The target is an LXG domain-containing protein.

Target sequence: MKPNTGFYVQKINDIVKETEAIGEKMNPNYEAIRQAIDEDKLADLTPESLQATTAIFEEGTAKYQAMLTEISQLRPPAKVLGIHKKFEKAYENYVAGCEEMIASIQKTVDVPAFDAAEAKQDAATDVISFAIQRMTNLLLGR

Starting minibinder: NSLKKVLEKAKEYLKKHGFEGLDILAIYYRLREAGVSKEEIVEFFKEAAKELNIPNAEELLKELEEFVKSQ

Predicted starting complex, target first:
């Protein structure tokens, strides 16, 4: 079966927008923890508040895993096959970072683990952004 | 009047997200799938760029026209 470039582009665009929307929904809870770490106010993060944040992060991470499954099932046009594989790997790393961040906030915040998970997510999003830019340029014929 | 609806949705999308390369490609293919001609799509983007006051629109529209010709 030959790849359908239009279908591929539409699906990748939808995945990118959904990824951003999921992150925006989770961001207030992330920022609350980041601020508590930075301001040395971890005591303000009760076990109940961390459990509530865990539920939000688990919901978002499950949606990210669904996106990763969609990415793995797409058939990229030949000209973007290599960069598609890079995008998929980076997305997988991002999901792993999300899972590690969830693990870092159980009952209390494990700050070194939280920071490591954050760094993994940041590195993955940099590669995702690069992959999308490269894919777009290849498809435009740049 | 479903064609008019498709074009209005595409314009709302561009207003929200701007004129990014991946967004433009996705809209191009979505409009083609809906039966909008290549020429109508180029005119749509020209009118949308004016209405939305997109910076550097001339360079972007030239690139779009070259892409459309290659399709």
């Amino acid at each position: 079966m030959k790849p359908n470039t239009g279908f591929y582009v539409q699906k990748i665009n939808d995945i990118v927008k959904e990824t951003e929307a999921i992150g925006e929904k989770m961001n207030p809870n992330y920022e609350a923890i980041r601020q508590a770490i930075d301001e040395d106010k971890l005591a303000d993060l009760t076990p109940e508040s961390l459990q509530a944040t865990t539920a939000i992060f688990e919901e978002g991470t499950a949606k990210y895993q669904a996106m990763l499954t969609e990415i793995s099932q797409l058939r990229p046009p030949a000209k973007v096959l290599g960069i598609h594989k890079k995008f998929e790997k980076a997305y997988e790393n991002y999901v792993a970072g999300c899972e590690e961040m969830i693990a870092s906030i159980q009952k209390t915040v494990d700050v070194p683990a939280f920071d490591a998970a954050e760094a993994k997510q940041d590195a993955a999003t940099d590669v995702i952004s690069f992959a999308i830019q490269r894919m777009t340029n290849l498809l435009l014929g740049r | 009047n479903s064609l008019k609806k498709v074009l209005e949705k595409a314009k709302e999308y561009l207003k929200k997200h701007g004129f990014e390369g991946l967004d433009i490609l996705a809209i191009y293919y979505r409009l083609r799938e809906a039966g909008v001609s290549k020429e109508e799509i180029v005119e749509f983007f020209k009118e949308a760029a004016k209405e939305l006051n997109i910076p550097n629109a001339e360079e972007l529209l030239k690139e779009l026209e070259e892409f459309v010709k290659s399709q």

Nothing here was measured at the bench: every structure and every outcome is a computational prediction.

The first variant makes three substitutions in the binder's second helix: p.Asp23Ser, p.Leu25Phe and p.Arg30Tyr. Asp23 hydrogen-bonds to target Asn13 and pairs with target Lys17, Leu25 rests against target Leu139 and Leu140, and Arg30 lies along target Gln10 while pairing with target Asp14. The result is a large predicted loss, with no reliable placement of the binder. Removing salt bridges while enlarging a packed leucine may be too much at once. The starting design remains the template, the best design so far, on which each variant is built.

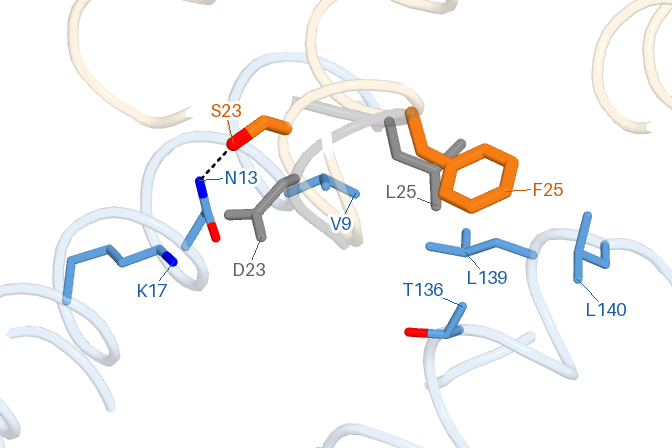
Binder p.Leu25Phe and p.Asp23Ser near target Asn13, Lys17, Leu139 and Leu140, with old side chains gray, new ones orange and target residues blue. Only one of the repeated predictions is pictured each time, with dashes for its possible hydrogen bonds; the text goes by what most predictions agree on, which may be fewer bonds.

Next come p.His17Ser, p.Arg30Tyr and p.Leu60Tyr. Binder His17 leans on target Lys17, Arg30 engages target Gln10 and Asp14, and Leu60 has no regular partner across the interface. A loss is predicted. Ser17 and Tyr30 only graze target Lys17 and Gln10, respectively, Tyr60 stays clear, and binder Asp23 loses its hydrogen bond to target Asn13. Thinner contact along this polar stretch is the likely cost.

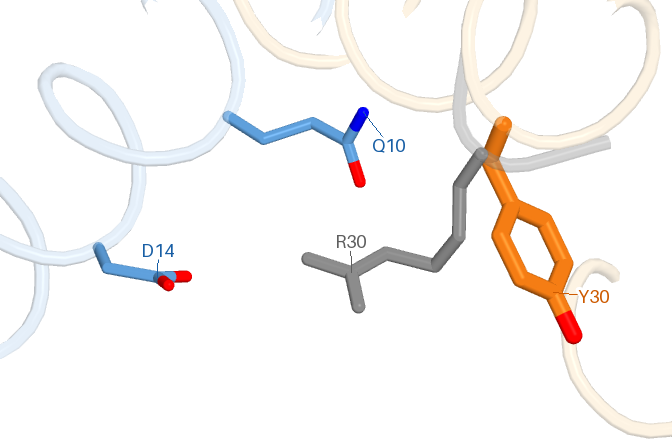
Binder p.Arg30Tyr beside target Gln10 and Asp14.

The third variant combines p.Glu12Asp, p.Asp23Arg and p.Tyr29Phe. Binder Glu12 makes no lasting target contact, Asp23 holds target Asn13 and Lys17, and Tyr29 covers target Thr5, Gly6 and Val9. This gives a predicted loss. Phe29 keeps the ring's contacts, while Arg23 pairs with target Glu20 instead. Binder Ala26 picks up target Gln10, and binder Leu25 slips off target Leu139. A positive charge near target Lys17 is a plausible culprit, though it is not tested alone.

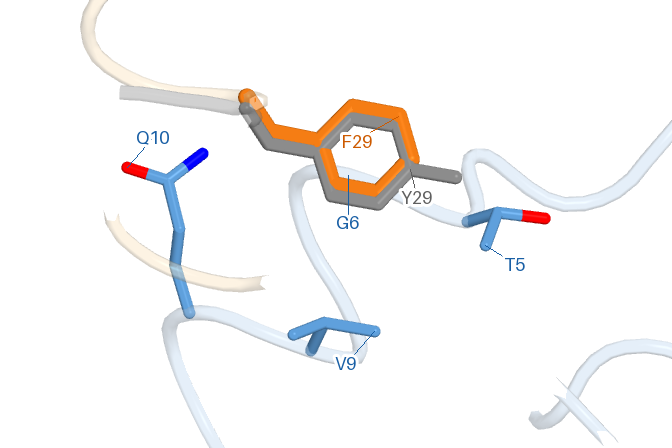
Binder p.Tyr29Phe with target Thr5, Gly6, Val9 and Gln10.

On its own, p.Leu25Ile reshapes the side chain that meets target Leu139 and Leu140. The prediction is a loss. Ile25 keeps target Leu140 but trades target Leu139 for Val9. Since the two isomers are equally large and similarly hydrophobic, this patch probably cares where the side chain branches; leucine is also the better helix former.

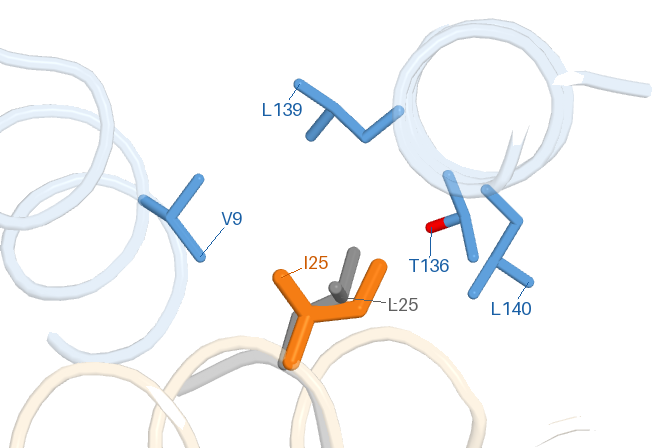
Binder p.Leu25Ile among target Val9, Thr136, Leu139 and Leu140.

Two acids are neutralized in p.Asp23Asn and p.Glu63Leu. Asp23 bonds to target Asn13 and Lys17, and Glu63, in the binder's fourth helix, forms a salt bridge with target Arg142. The pair brings a predicted gain and becomes the template. Asn23 hydrogen-bonds to target Lys17, and Leu63 lies against target Leu140 and Arg142. Added nonpolar contact may outweigh the lost salt bridges, which are often worth little when exposed to water, but either substitution could be responsible.

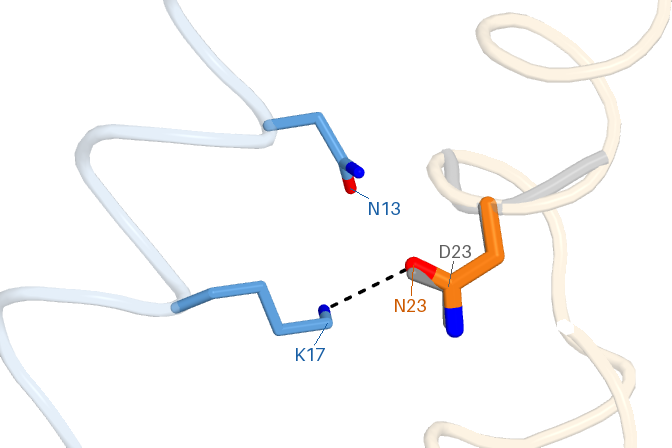
Binder p.Asp23Asn facing target Asn13 and Lys17.

In the binder's first helix, p.Leu7Phe enlarges a residue that does not engage the target. The prediction is essentially unchanged, and the template stays. Phe7 is likewise out of contact, and the binder seems able to accommodate the ring.

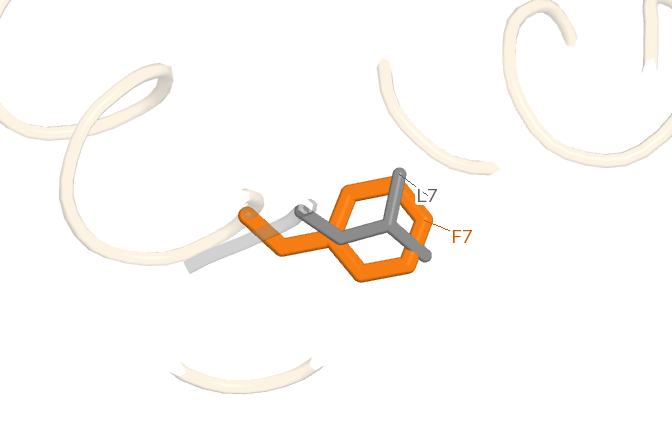
Binder p.Leu7Phe, with no target residue near enough to draw.

The next pair is p.Glu20Gln and p.Arg30Thr. Binder Glu20, in the loop between the first two helices, brushes target Lys17, and Arg30 now hydrogen-bonds to target Gln10. Neither gain nor loss is predicted, so neither substitution is kept. Gln20 has no persistent contact, while Thr30 preserves the bond to target Gln10, suggesting that a small polar side chain suffices there.

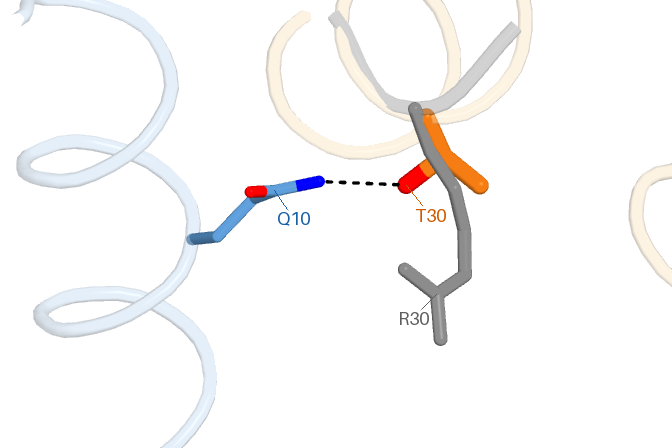
Binder p.Arg30Thr next to target Gln10.

With p.Glu20Pro, the same loop glutamate, lightly touching target Lys17, becomes proline. A large predicted loss follows. Pro20 makes no regular target contact, and losing so faint a touch hardly explains the result. Proline restricts the backbone, which may sit poorly with the loop in this template.

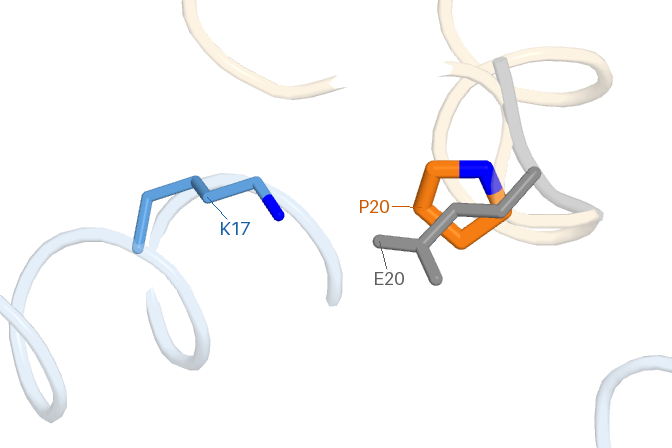
Binder p.Glu20Pro near target Lys17.

Neighbors in the second helix change together in p.Tyr29Asn and p.Arg30Leu. Tyr29 spans target Thr5, Gly6 and Val9, and Arg30 bonds to target Gln10. The predicted loss is large, leaving no dependable bound arrangement. A glycine in a helix leaves a shallow surface that a ring covers well and asparagine probably cannot, although leucine's inability to hydrogen-bond through its side chain may also matter.

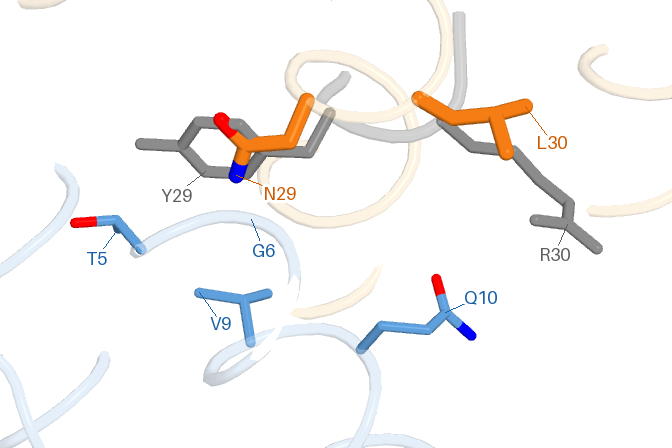
Binder p.Tyr29Asn and p.Arg30Leu with target Thr5, Gly6, Val9 and Gln10.

Three side chains grow in p.Leu25Phe, p.Ala26Tyr and p.Phe67Trp. Binder Leu25 and Phe67 both meet target Leu139 and Leu140, while Ala26 sits against target Gln10 and Asn13. The variant suffers a large predicted loss, and its position on the target is too uncertain to read contacts. Crowding is a reasonable guess, especially where tyrosine replaces a closely packed methyl group.

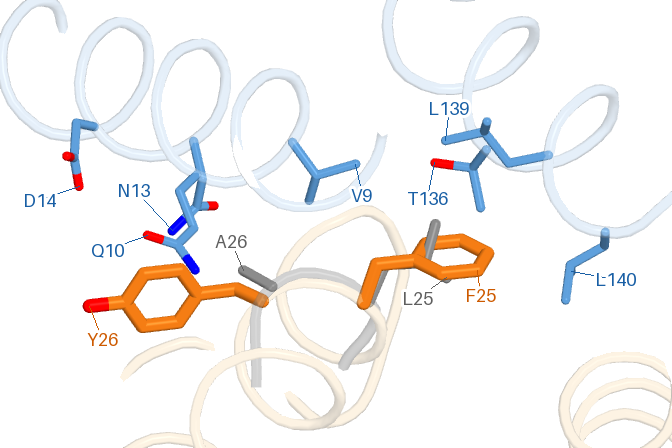
Binder p.Leu25Phe and p.Ala26Tyr with target Gln10, Asn13, Leu139 and Leu140.

Now p.Leu7Phe returns alongside p.Ile24Leu, in the second helix. Neither original residue has a steady partner on the target. Together they yield a predicted gain, and both enter the template. The new side chains also stay off the target, so contacts offer no explanation. Because Phe7 alone made no difference, Leu24 appears to matter, by itself or with Phe7, perhaps through the binder's internal packing.

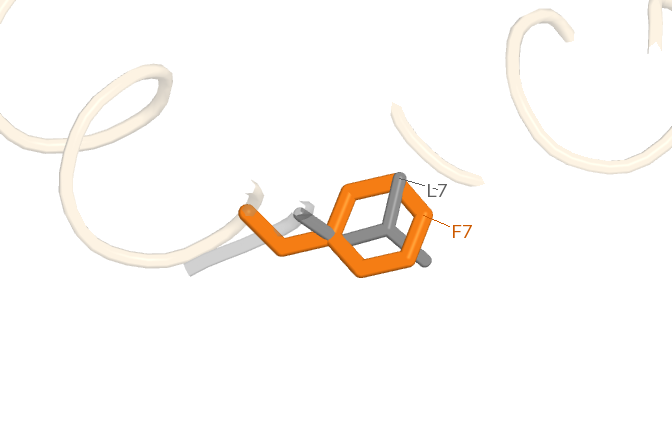
Binder p.Leu7Phe, with no target residue within drawing range.

The following variant carries p.Glu33Lys and p.Leu64Tyr. Binder Glu33 hydrogen-bonds to target Gln10, and Leu64, in the fourth helix, just reaches target Leu140. It comes out as a predicted loss. Tyr64 settles against target Leu140, but Lys33 finds no partner. Binder Leu25 gives up target Leu140 and gains target Val9, and binder Arg30 loses a salt bridge that it makes to target Asp14 in this template. New contacts from binder Leu22 to target Ile132 and from the Ala26 backbone to target Gln10 apparently fail to compensate.

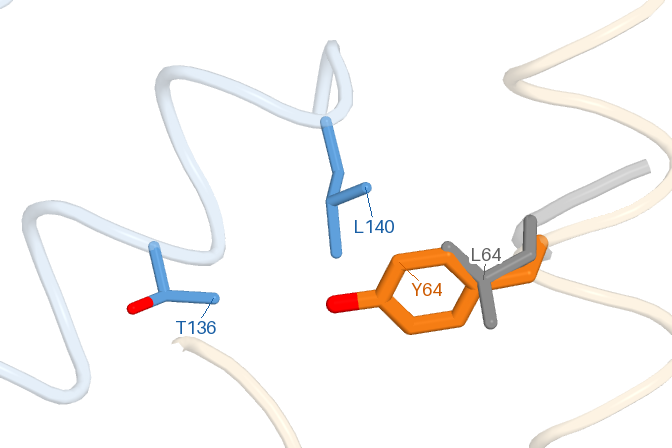
Binder p.Leu64Tyr beside target Thr136 and Leu140.

Then p.Lys9Glu and p.Ala10Glu are combined with p.Leu64Phe. Binder Lys9 and Ala10, in the first helix, have no consistent target contact, and Leu64 skims target Leu140. A gain is predicted, and all three are carried forward. Neither glutamate engages the target, Phe64 still only skims it, and binder Arg30 loses its bonds to target Gln10 and Asp14. The contacts do not account for the gain; a more negative helix near target Lys17 or a better-filled binder core might.

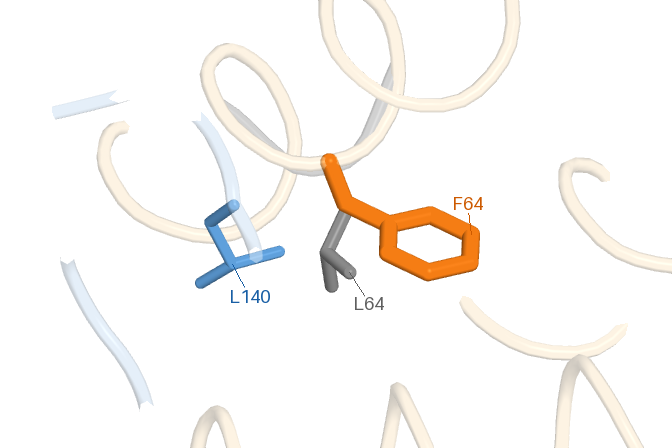
Binder p.Leu64Phe next to target Leu140.

Along the second helix, p.Gly21Ala, p.Leu25Met and p.Glu33Gly come together. Gly21 lightly contacts target Thr136 and Leu140, Leu25 sits on target Leu139 and Leu140, and Glu33 bonds to target Gln10. The outcome is a predicted loss. Ala21 changes little and Met25 adds target Thr136, but Gly33 makes no contact. The missing hydrogen bond could be the cost, as could the flexibility of glycine or methionine.

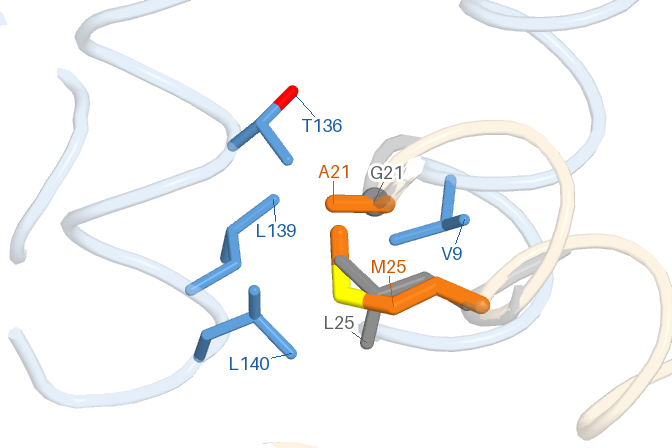
Binder p.Leu25Met and p.Gly21Ala with target Val9, Thr136, Leu139 and Leu140.

Farther along that helix, p.Ala34Leu alters a residue outside the interface. The prediction holds level, and the template keeps alanine. Leu34 does not engage the target either, so its extra hydrophobic surface presumably goes unused.

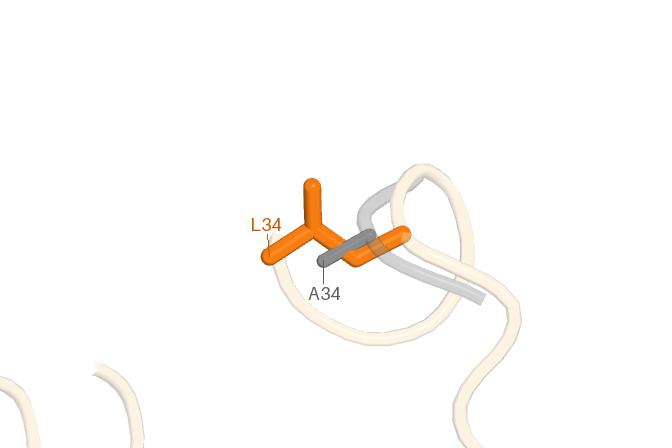
Binder p.Ala34Leu, with no target residue close enough to show.

In p.Leu22Thr and p.Phe67Met, the residues replaced lie against target Asn13 and Leu140, respectively. This produces a large predicted loss, and the binder has no trustworthy docking position. Both substitutions reduce hydrophobic bulk, which may loosen the second and fourth helices from the target at once; their shares cannot be separated.

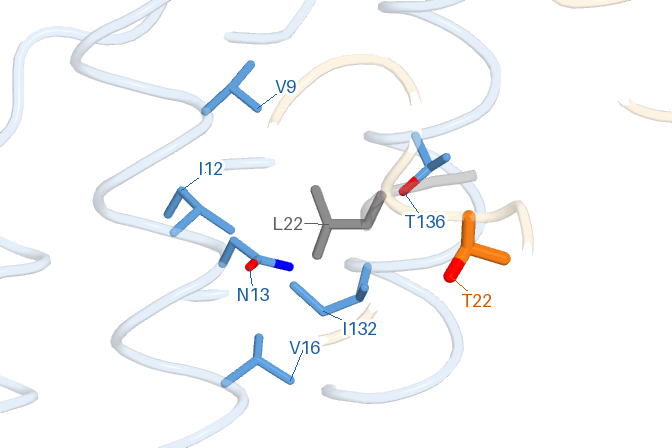
Binder p.Leu22Thr, overlaid on the template's pose, with target Val9, Ile12, Asn13, Val16, Ile132 and Thr136.

By itself, p.Leu22Phe puts a ring in place of the leucine touching target Asn13. There is no appreciable predicted change, and leucine stays. Phe22 reaches target Val9, Ile12, Asn13, Ile132, Met135 and Thr136, with a backbone hydrogen bond to the last. Binder Leu25 also gains target Thr136, and binder Phe64 closes on target Leu140. There seems to be room for a ring, but the wider contact brings no net benefit.

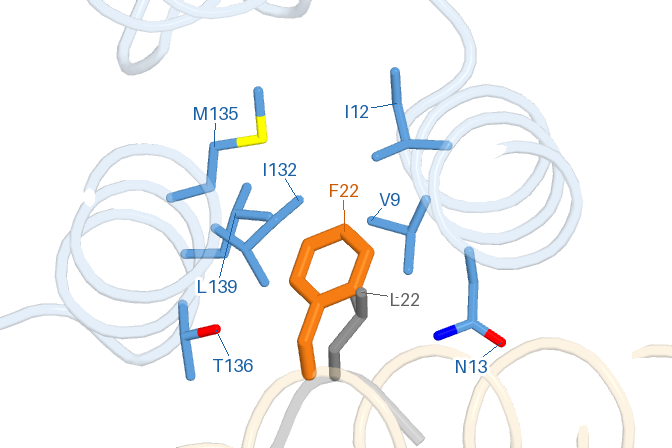
Binder p.Leu22Phe among target Val9, Ile12, Asn13, Ile132, Met135 and Thr136.

The loop substitution p.Glu20Pro is tried on the current template, where binder Glu20 has no lasting target contact. Here it gives a predicted gain and is kept. Pro20 stays off the target, but contacts shift around the first helix. Binder Glu10 forms a salt bridge with target Lys17, and binder Tyr13 moves its hydrogen bond from target Asn13 to target Glu20, also resting against it. Binder His17 and Asn23 release target Lys17. The same proline caused a large predicted loss earlier, so its effect depends on the intervening substitutions. Possibly the stiffer loop helps only once binder Glu10 is there to meet the lysine.

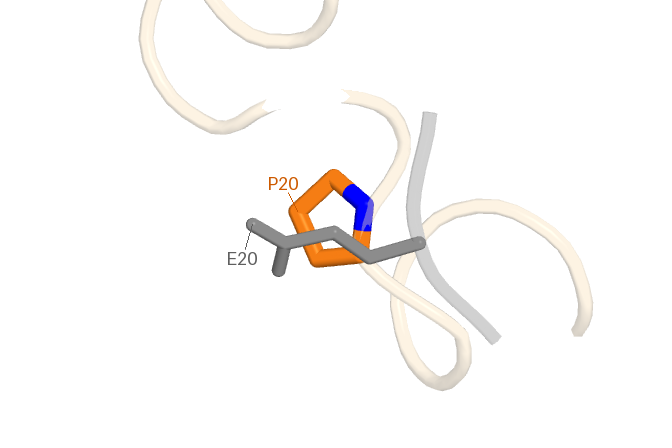
Binder p.Glu20Pro, with no target residue near enough to appear.

Two histidines arrive with p.Tyr13His and p.Leu22His. Binder Tyr13 lies against target Lys17 and Glu20, bonding to the latter, and Leu22 contacts target Ile12, Asn13 and Ile132. The variant registers a predicted loss. His13 retains only target Lys17 and His22 loses target Ile12, although binder Phe64 gains firmer contact with target Leu140. Histidine is probably too short to replace the tyrosine and too polar to replace the leucine.

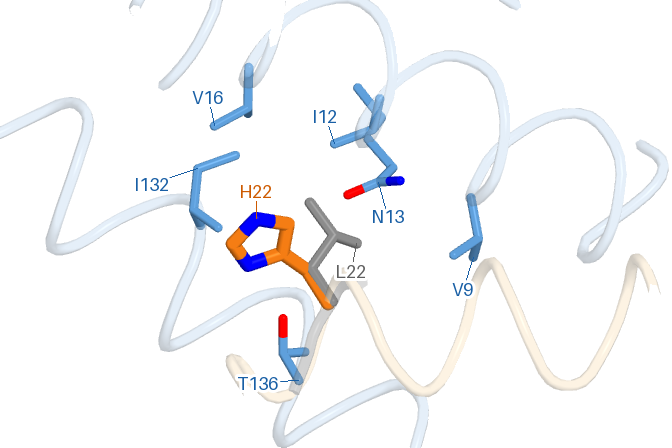
Binder p.Leu22His with target Val9, Ile12, Asn13, Val16, Ile132 and Thr136.

The best design overall carries p.Leu7Phe, p.Lys9Glu, p.Ala10Glu, p.Glu20Pro, p.Asp23Asn, p.Ile24Leu, p.Glu63Leu and p.Leu64Phe. It shows a large predicted gain over the start, and its interface is modelled with confidence.

Final sequence: NSLKKVFEEEKEYLKKHGFPGLNLLAIYYRLREAGVSKEEIVEFFKEAAKELNIPNAEELLKLFEEFVKSQ

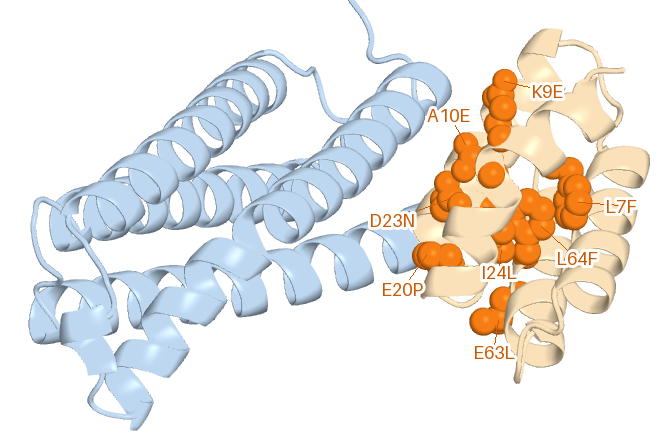
The whole final complex, with the target pale blue, the binder pale orange and side chains that differ from the start as orange spheres.

Against this target, the predictions favor a binder whose second helix keeps a closely fitted, mostly nonpolar face. That means leucine or phenylalanine at position 22 against target Ile12, Asn13 and Ile132, leucine at 25 on target Leu139 and Leu140, a small alanine at 26 against target Val9, Gln10 and Asn13, and an aromatic ring at 29 over target Thr5, Gly6 and Val9. From the fourth helix, binder Phe67 and Leu63 extend this face to target Leu140 and Arg142.

Around it, the favored design supplies polar partners: binder Glu10 for target Lys17, Tyr13 for target Glu20, Lys16 for target Glu24, and Glu33 for target Gln10. The starting salt bridges from binder positions 23, 30 and 63 appear dispensable. The predictions disfavor isoleucine at binder position 25 and, on the weaker evidence of combined substitutions, polar residues at 22, aromatic bulk at 25 and 26, arginine at 23, and removal of the ring at 29 or the glutamate at 33. They also reward changes outside the interface, such as binder Leu24 with Phe7, but support proline at binder position 20 only in the company of the later substitutions.